Designing a minibinder against a glutaredoxin domain-containing protein from Gemella

Target sequence: MEYILYFAETCPDTAPFKEKLAELGITYKEVEVMSSLKNFKEFLFVRDTYTQFEGIRGNMKIGIPCLVISESECILELSELTKLK

Starting binder: GDEEEAERLLKQAINLLIPLEHYPEKKAEYERELEETKKRLAKYLLTPEFREDKGIQAFLANELGIDLSKYQ

Modelled complex:
């Protein structure tokens, strides 16, 4: 499965997240969630179904950047990216 | 049209939510603008794009406090 990064250009965490992924040599498909409603709806499906968002949903947070690595697993924290090989 | 304006206002609300988490020294300014954006967005809540999409409905309710069932 190709990894997918959900992000917004206006989010300050995007650049550090992408920099760390590049350092780790990780490739991914980019989905900028503000570029279209289609992209936002795609992200919301992940946001609504993945358990990693339990601390995000209902807390006035978006949950980006988000790296989806499988049908059930994603990484929301910069510090957790080092777990990828 | 109404769908285009609803999408524009939703994106505006999202762009106000992002900095709320990252810039606490400007929190009051972002919250004030977000509340005004929510009031304008309420005029468009019955557009098909919002009414028919569960993900958008959940986001509006959970993050913005906007319950679309009140407008049906």
């Amino acid at each position: 499965m190709e990894y997918i990064l959900y992000f917004a250009e206006t989010c300050p965490d995007t650049a550090p997240f992408k920099e760390k992924l590049a350092e780790l040599g990780i490739t991914y498909k980019e989905v900028e969630v503000m570029s279209s409603l289609k992209n936002f709806k795609e992200f919301l499906f992940v946001r609504d179904t993945y358990t990693q968002f339990e601390g995000i949903r209902g807390n006035m947070k978006i949950g980006i950047p988000c790296l989806v690595i499988s049908e059930s697993e994603c990484i929301l924290e910069l510090s957790e990216l080092t777990k990828l090989k | 049209g109404d769908e285009e304006e609803a999408e524009r206002l939703l994106k505006q609300a999202i762009n106000l939510l992002i900095p709320l988490e990252h810039y606490p020294e400007k929190k009051a300014e972002y919250e004030r603008e977000l509340e005004e954006t929510k009031k304008r967005l309420a005029k468009y809540l019955l557009t098909p794009e919002f009414r028919e999409d569960k993900g958008i409905q959940a986001f509006l309710a959970n993050e913005l406090g906007i319950d679309l069932s009140k407008y049906q």

All structures and binding effects here are predictions rather than measurements, and they may be mistaken.

1. The starting binder is our first parent sequence, the design to beat. Its Ile56, in helix 4, rests against target Leu37 and Lys41. If we introduce Ile56Pro, should we expect improvement? Prediction: No, expect a decline. Proline keeps Lys41 and trades Leu37 for Leu44, while hydrogen bonds elsewhere to target Asp13 and Asn59 disappear. Lacking a backbone NH, proline may unsettle the helix. Ile56 stays.

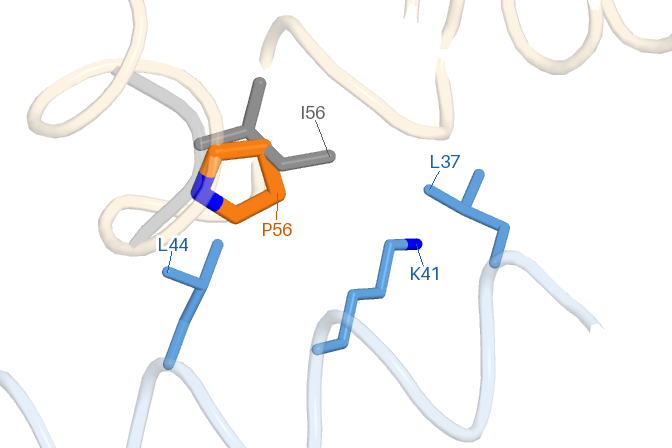
Ile56Pro beside target Leu37, Lys41 and Leu44, with the old side chain gray, the new one orange and target residues blue. Each close-up shows one of several predicted models, with close polar atoms joined by dashes; some don't hold up in repeat predictions, and the text doesn't count them.

2. Binder Glu49, in helix 3, touches target Leu37 and forms a salt bridge with Lys41. Does Glu49Leu help or hurt? Prediction: It helps, and this mutant becomes the parent sequence. Leucine keeps only Leu37, which binder Ile56 no longer touches. Two leucines make a reasonable nonpolar pair, but the contacts alone do not explain the gain.

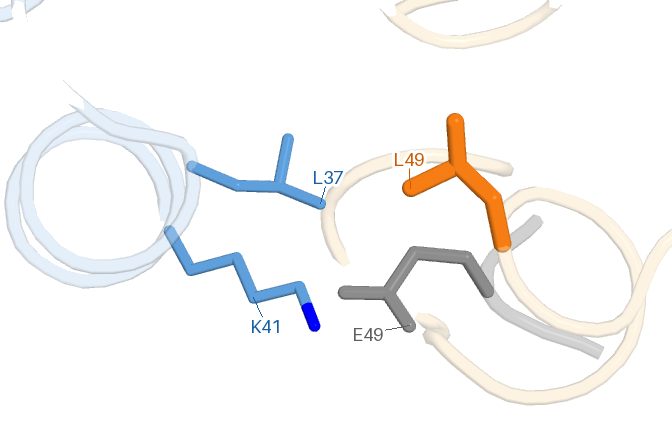
Glu49Leu beside target Leu37 and Lys41.

3. The binder's loop residue Tyr23 touches target Pro12. Its Glu63, in helix 4, pairs with target Arg47 and hydrogen-bonds to the backbone of Gly58, Asn59 and Met60. Should we expect Tyr23Lys + Glu63Ser to boost binding? Prediction: No, expect it to weaken. Lys23 finds no lasting contact, and Ser63 retains just a hydrogen bond to Arg47. Losing the acidic anchor is a plausible cause, though either edit could contribute. Neither is kept.

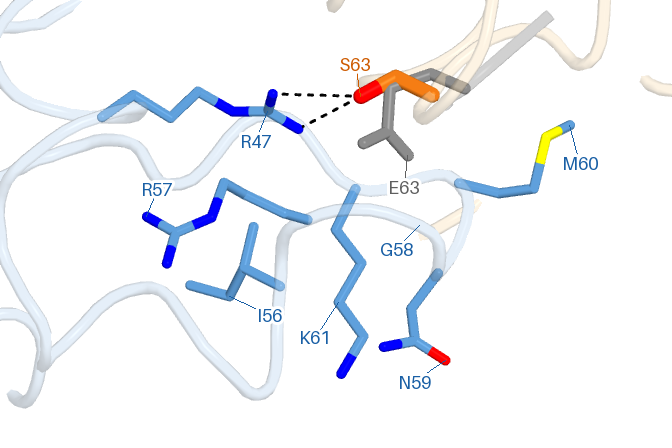
Glu63Ser with target Arg47 and the stretch from Ile56 to Lys61.

4. In binder helix 1, Ile18 touches target Cys11, while His22 meets Pro12 and hydrogen-bonds to Asp13. Binder Gly55, in helix 4, grazes target Leu44 and Asp48. Would Ile18Trp + His22Leu + Gly55Asn bind less well than the parent sequence? Prediction: Yes, far less well. Trp18 spreads across target Ala8, Thr10, Cys11, Ile62 and Ile64, and Asn55 bonds to Asp48, but Leu22 cannot bond to Asp13. That loss or crowding may outweigh the added contacts. The mutant is dropped.

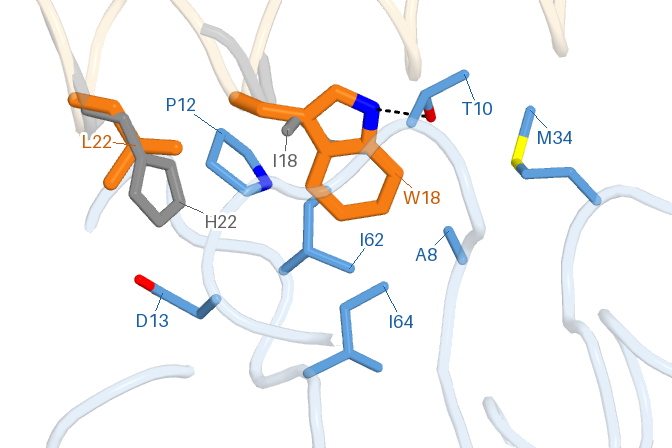
Ile18Trp + His22Leu among target residues including Thr10, Pro12, Asp13 and Ile62.

5. Binder His22 engages target Pro12 and Asp13, and the binder's loop residue Asp53 forms a salt bridge with target Lys41. We need a binder at least as good as the parent sequence: does His22Thr + Asp53Trp clear that bar? Prediction: No, it falls short and is set aside. Thr22 keeps both partners. Trp53 lies against target Phe40, Lys41 and Leu44, while binder Leu10 loses Phe40, so the bulky ring may disturb existing packing.

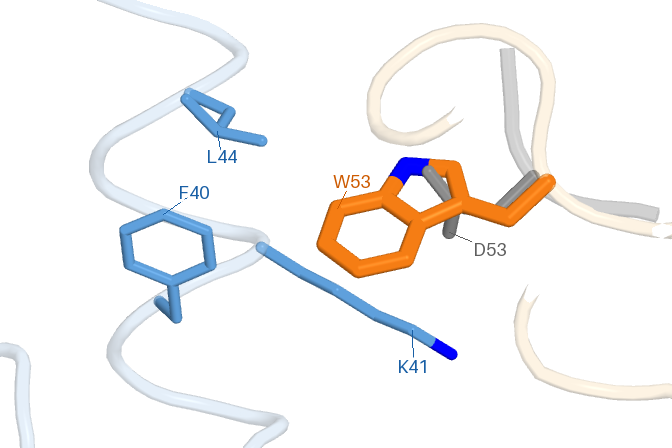
Asp53Trp beside target Phe40, Lys41 and Leu44.

6. Binder Leu17, in helix 1, sits against target Met60 and Ile62, and binder Asp53 still pairs with Lys41. Does Leu17Ile + Asp53Ser leave binding intact? Prediction: Yes, and improves it, so both edits carry forward. Ile17 adds target Lys61, while binder Glu21 leaves that lysine and sits near the like-charged target Asp13. Ser53 only brushes Lys41. Isoleucine's branching may suit the target loop, though the edits' effects cannot be separated.

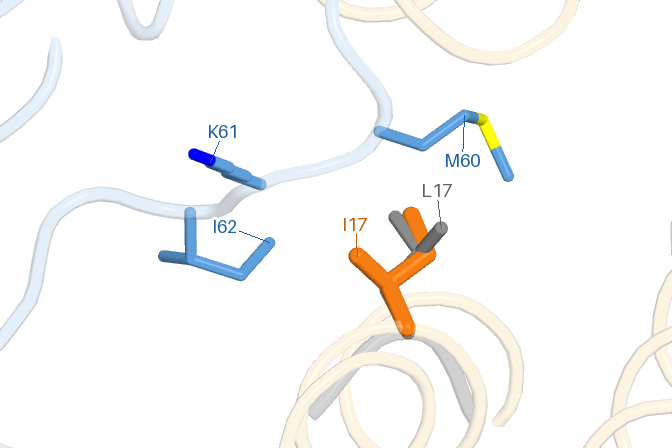
Leu17Ile beside target Met60, Lys61 and Ile62.

7. Binder Ile17 now contacts target Met60, Lys61 and Ile62, and binder Ile56 leans on Lys41. If we introduce Ile17Glu + Ile56Thr, should we expect improvement? Prediction: No, expect a steep decline. The mutant has no reliable modelled placement on the target. Both edits put polar groups at packing positions, and burying a charge is probably costly. Both isoleucines stay.

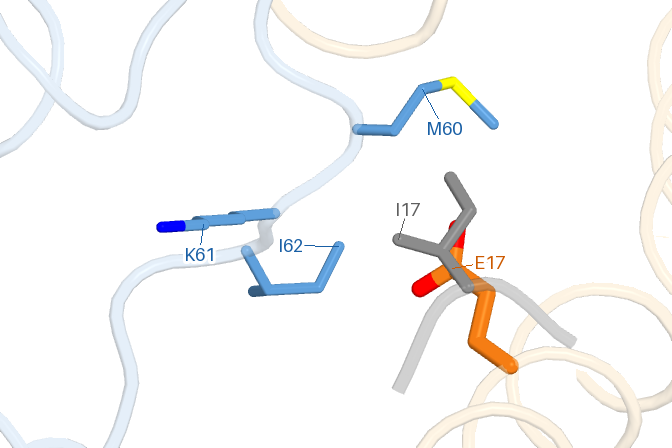
Ile17Glu, overlaid on the parent sequence's pose, with target Met60, Lys61 and Ile62.

8. In binder helix 1, Gln12 has no stable target partner and Leu20 just grazes target Met60. Does Gln12Lys + Leu20Ile help or hurt? Prediction: Neither. Lys12 also lacks a partner, and Ile20 remains at the edge of Met60. These positions seem peripheral enough to tolerate such changes. The parent sequence stands.

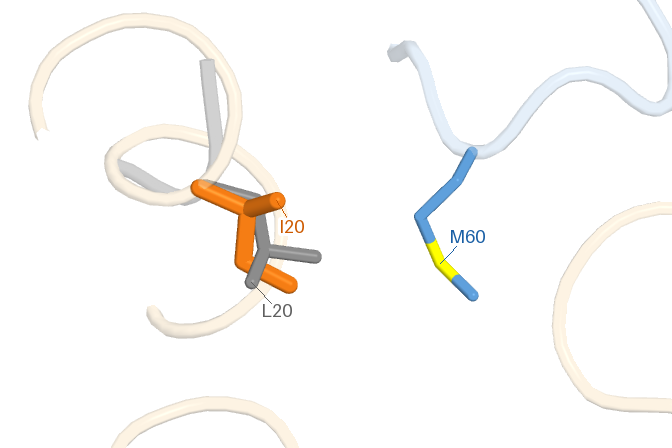
Leu20Ile beside target Met60.

9. Binder Ile14, in helix 1, nestles among target Met34, Phe40 and Ile62, while binder Leu49 touches Leu37. Should we expect Ile14Tyr + Leu49Lys to boost binding? Prediction: No, expect a large drop. No dependable bound arrangement emerges. Tyrosine may be too large for that hydrophobic cluster, although the lysine could share the blame. Both edits are discarded.

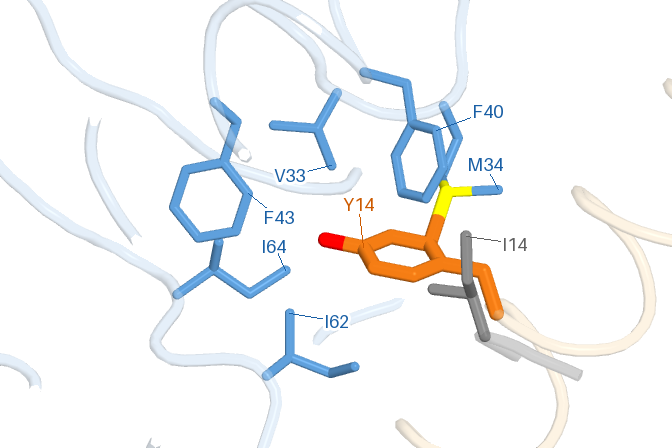
Ile14Tyr among target Val33, Met34, Phe40, Phe43, Ile62 and Ile64.

10. Binder Leu10, in helix 1, touches target Phe40, binder Tyr23 meets Pro12, and binder Glu63 holds Arg47 and the nearby loop backbone. Would Leu10Trp + Tyr23Leu + Glu63Trp bind less well than the parent sequence? Prediction: Yes, much less well. Its position on the target is too uncertain to read contacts. Tryptophan cannot replace a salt bridge, and the large rings may crowd the interface. Nothing carries forward.

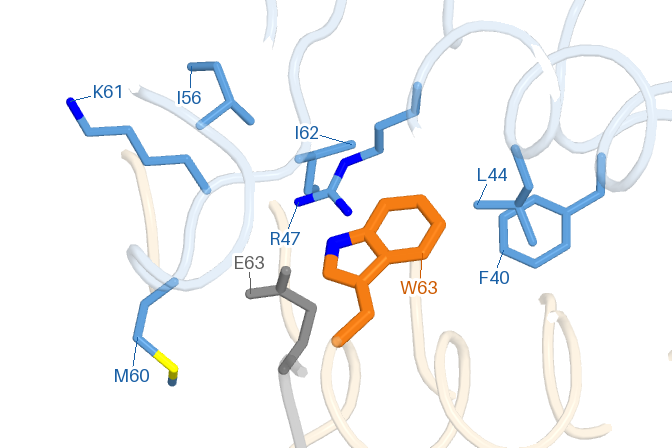
Glu63Trp with target residues including Phe40, Leu44, Arg47 and Met60.

11. Binder Leu20 grazes target Met60. In binder helix 4, Asn62 skims target Arg57 and Gly58, next to the Glu63 bridge to Arg47. Does Leu20Ile + Asn62Arg + Glu63Asp at least match the parent sequence? Prediction: Yes, it surpasses it and takes its place. Arg62 gains a salt bridge to target Asp48, despite lying near the positive Arg57. Asp63 keeps the Arg47 bridge and the Gly58 backbone bond, and Ile20 changes little. The extra charge pair may explain the gain, but no mutant isolates it.

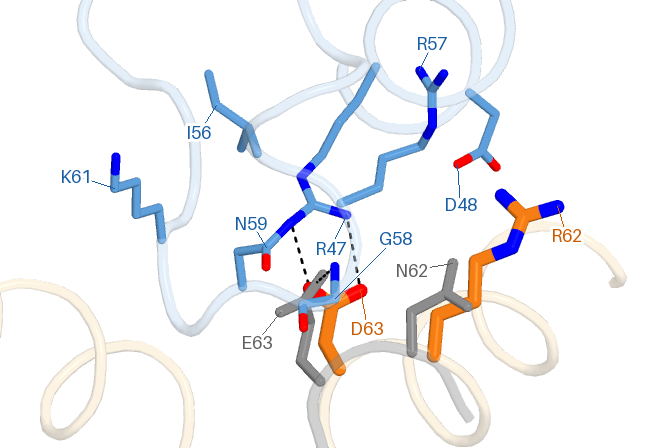
Asn62Arg + Glu63Asp with target residues including Arg47, Asp48, Arg57 and Gly58.

12. Binder Glu7, early in helix 1, lies against target Leu37. Does Glu7Arg leave binding intact? Prediction: Yes, essentially untouched. Arginine only skims target Met34 through Leu37, and binder Ile56 picks up target Phe40. Charge seems to matter little at this position, and Glu7 stays.

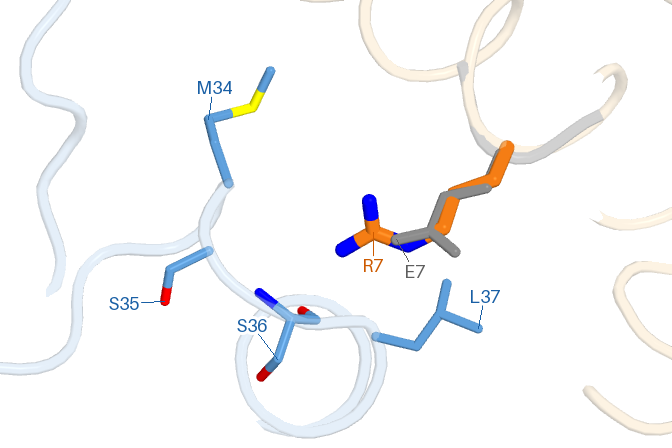
Glu7Arg beside target Met34, Ser35, Ser36 and Leu37.

13. Binder His22 rests on target Pro12 and Asp13, hydrogen-bonding to the latter, while binder Tyr23 now scarcely reaches Pro12. If we introduce His22Leu + Tyr23Leu, should we expect improvement? Prediction: No, expect a decline. Leu22 keeps only Pro12, Leu23 has no lasting partner, and binder Ile18 loses a contact with target Ile64. A nonpolar side chain probably suits Asp13 poorly. Neither edit is retained.

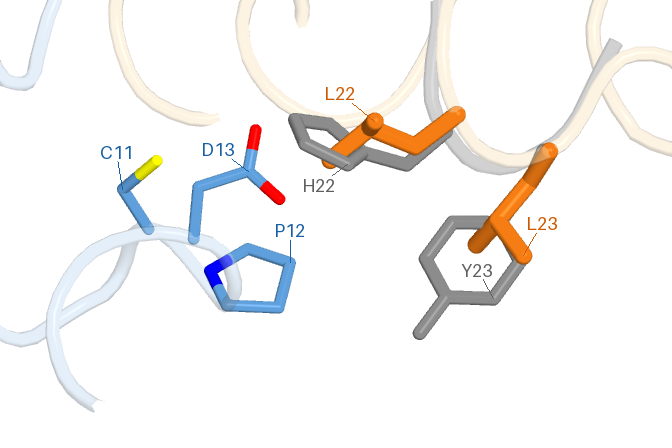
His22Leu + Tyr23Leu beside target Cys11, Pro12 and Asp13.

14. Binder Leu49 touches target Leu37, and binder Ala61, in helix 4, has no regular target contact. Does Leu49Glu + Ala61Ser help or hurt? Prediction: It helps, giving a new parent sequence. The restored Glu49 touches Leu37 without its former salt bridge, Ser61 has no target partner, and binder Ile20 settles onto target Met60. Since the opposite edit at 49 is favored in mutant 2, the changed surroundings or Ser61 may be responsible. The contacts do not settle it.

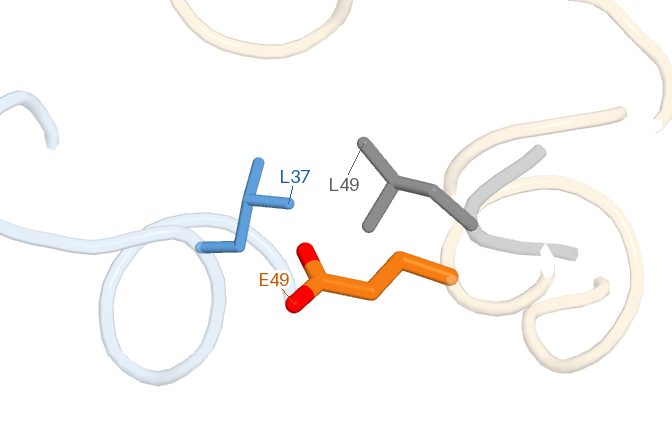
Leu49Glu beside target Leu37.

15. Binder Ile17 lies along target Met60, Lys61 and Ile62, and binder Gly55 just reaches Leu44 and Asp48. Should we expect Ile17Leu + Gly55Phe to boost binding? Prediction: No, expect a sharp decline. Leu17 loses Lys61, Phe55 presses on target Leu44, Phe45 and Asp48, and binder Ile20 and Leu34 both leave Met60. Earlier parent sequences tolerate Leu17, so the likelier culprit is a ring wedged into glycine's space. The mutant is dropped.

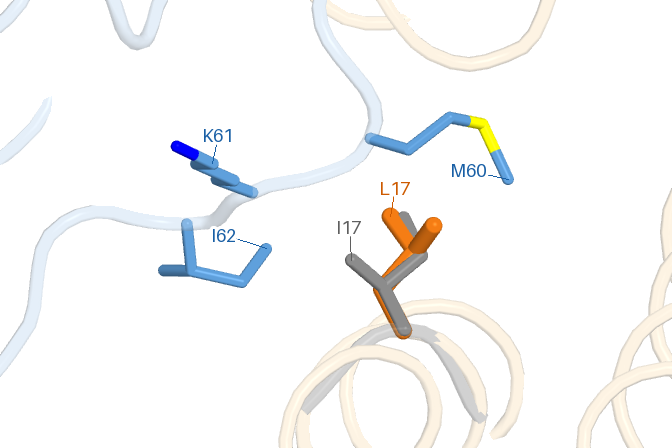
Ile17Leu beside target Met60, Lys61 and Ile62.

16. Binder Glu7 touches target Leu37, while binder Phe59, in helix 4, sits among target Phe40, Leu44, Arg47 and Ile62. Would Glu7Pro + Phe59His bind less well than the parent sequence? Prediction: Yes, far less well, with no trustworthy bound structure. The smaller, more polar histidine may fill this largely nonpolar site poorly, and proline may disrupt helix 1. Neither is kept.

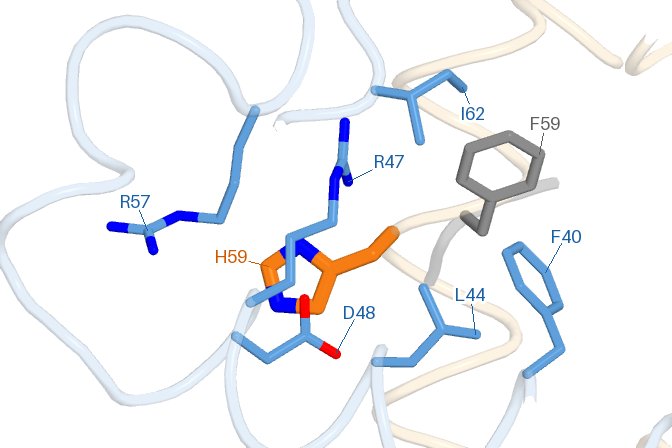
Phe59His, overlaid on the parent sequence's pose, with target residues including Phe40, Leu44, Arg47 and Ile62.

17. In binder helix 1, Lys11 lies against target Met34 and hydrogen-bonds to its backbone, Ile18 touches target Cys11 and Ile64, and His22 engages Pro12 and Asp13. Is Lys11Val + Ile18Val + His22Leu at least as good as the parent sequence? Prediction: No, it falls far short and is discarded. It cannot be placed reliably on the target. Removing hydrogen-bonding groups while shortening side chains probably loosens the helix's hold.

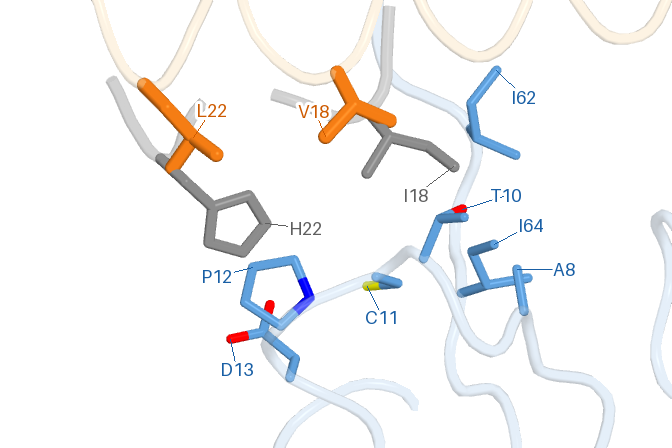
Ile18Val + His22Leu with target residues including Cys11, Pro12, Asp13 and Ile64.

18. Binder Ile18 spans target Cys11 and Ile64, whereas binder Glu31, in helix 2, has no persistent target contact. Does Ile18Val + Glu31Gln leave binding intact? Prediction: No, it impairs binding severely. Val18 no longer reaches Ile64, binder Asn15 loses its packing against target Thr10, and Gln31 stays off the interface. Valine's shorter reach is the likelier cause, though an indirect effect of Gln31 is possible. The parent sequence stands.

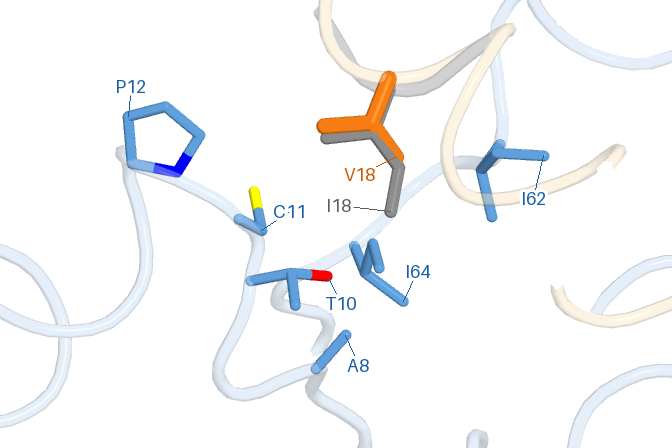
Ile18Val with target residues including Thr10, Cys11, Ile62 and Ile64.

19. Binder Lys11 both rests on target Met34 and bonds to its backbone. If we introduce Lys11Ile alone, should we expect improvement? Prediction: No, expect a decline. Isoleucine hardly reaches Met34, and farther along the helix, packing against target Thr10, Ile64 and Asp13 is lost. Lysine's length and hydrogen bond probably help seat helix 1. Lys11 stays.

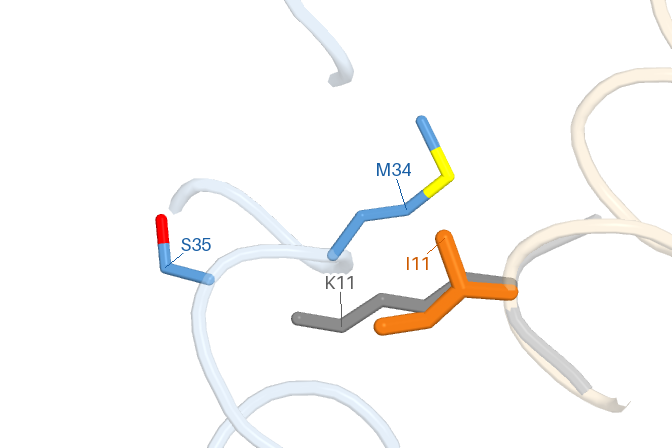
Lys11Ile beside target Met34 and Ser35.

The best design overall is mutant 14, which has a confidently modelled interface and is predicted to bind far better than the start. It carries Leu17Ile + Leu20Ile + Asp53Ser + Ala61Ser + Asn62Arg + Glu63Asp, with position 49 back at glutamate.

Final binder: GDEEEAERLLKQAINLIIPIEHYPEKKAEYERELEETKKRLAKYLLTPEFRESKGIQAFLSRDLGIDLSKYQ

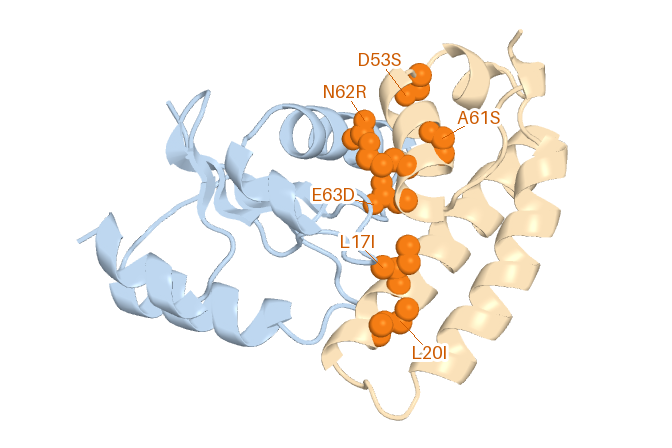
The final complex, with the target pale blue, the binder pale orange and side chains that differ from the start as orange spheres.

For this target, the predictions favor a closely fitted hydrophobic center. Binder Leu10, Ile14 and Phe59 cover the patch around target Phe40, Ile17 follows the loop from Met60 to Ile62, and Ile18 reaches Cys11 and Ile64. Around that center they favor polar anchors: lysine at binder position 11 for the target's Met34 backbone, histidine at 22 for Asp13, arginine at 62 for Asp48, and an acid at 63 for Arg47 and the Gly58 backbone. Binder positions 7, 12, 20 and 49 appear more tolerant, and salt bridges to target Lys41 seem dispensable.

Most of these preferences are inferred from combined edits. With that caution, the predictions argue against proline in the contacting helices, large rings at binder positions 10, 14, 18, 53 and 63, larger residues in place of Gly55, shorter or more polar side chains in the center, and nonpolar replacements for the anchors.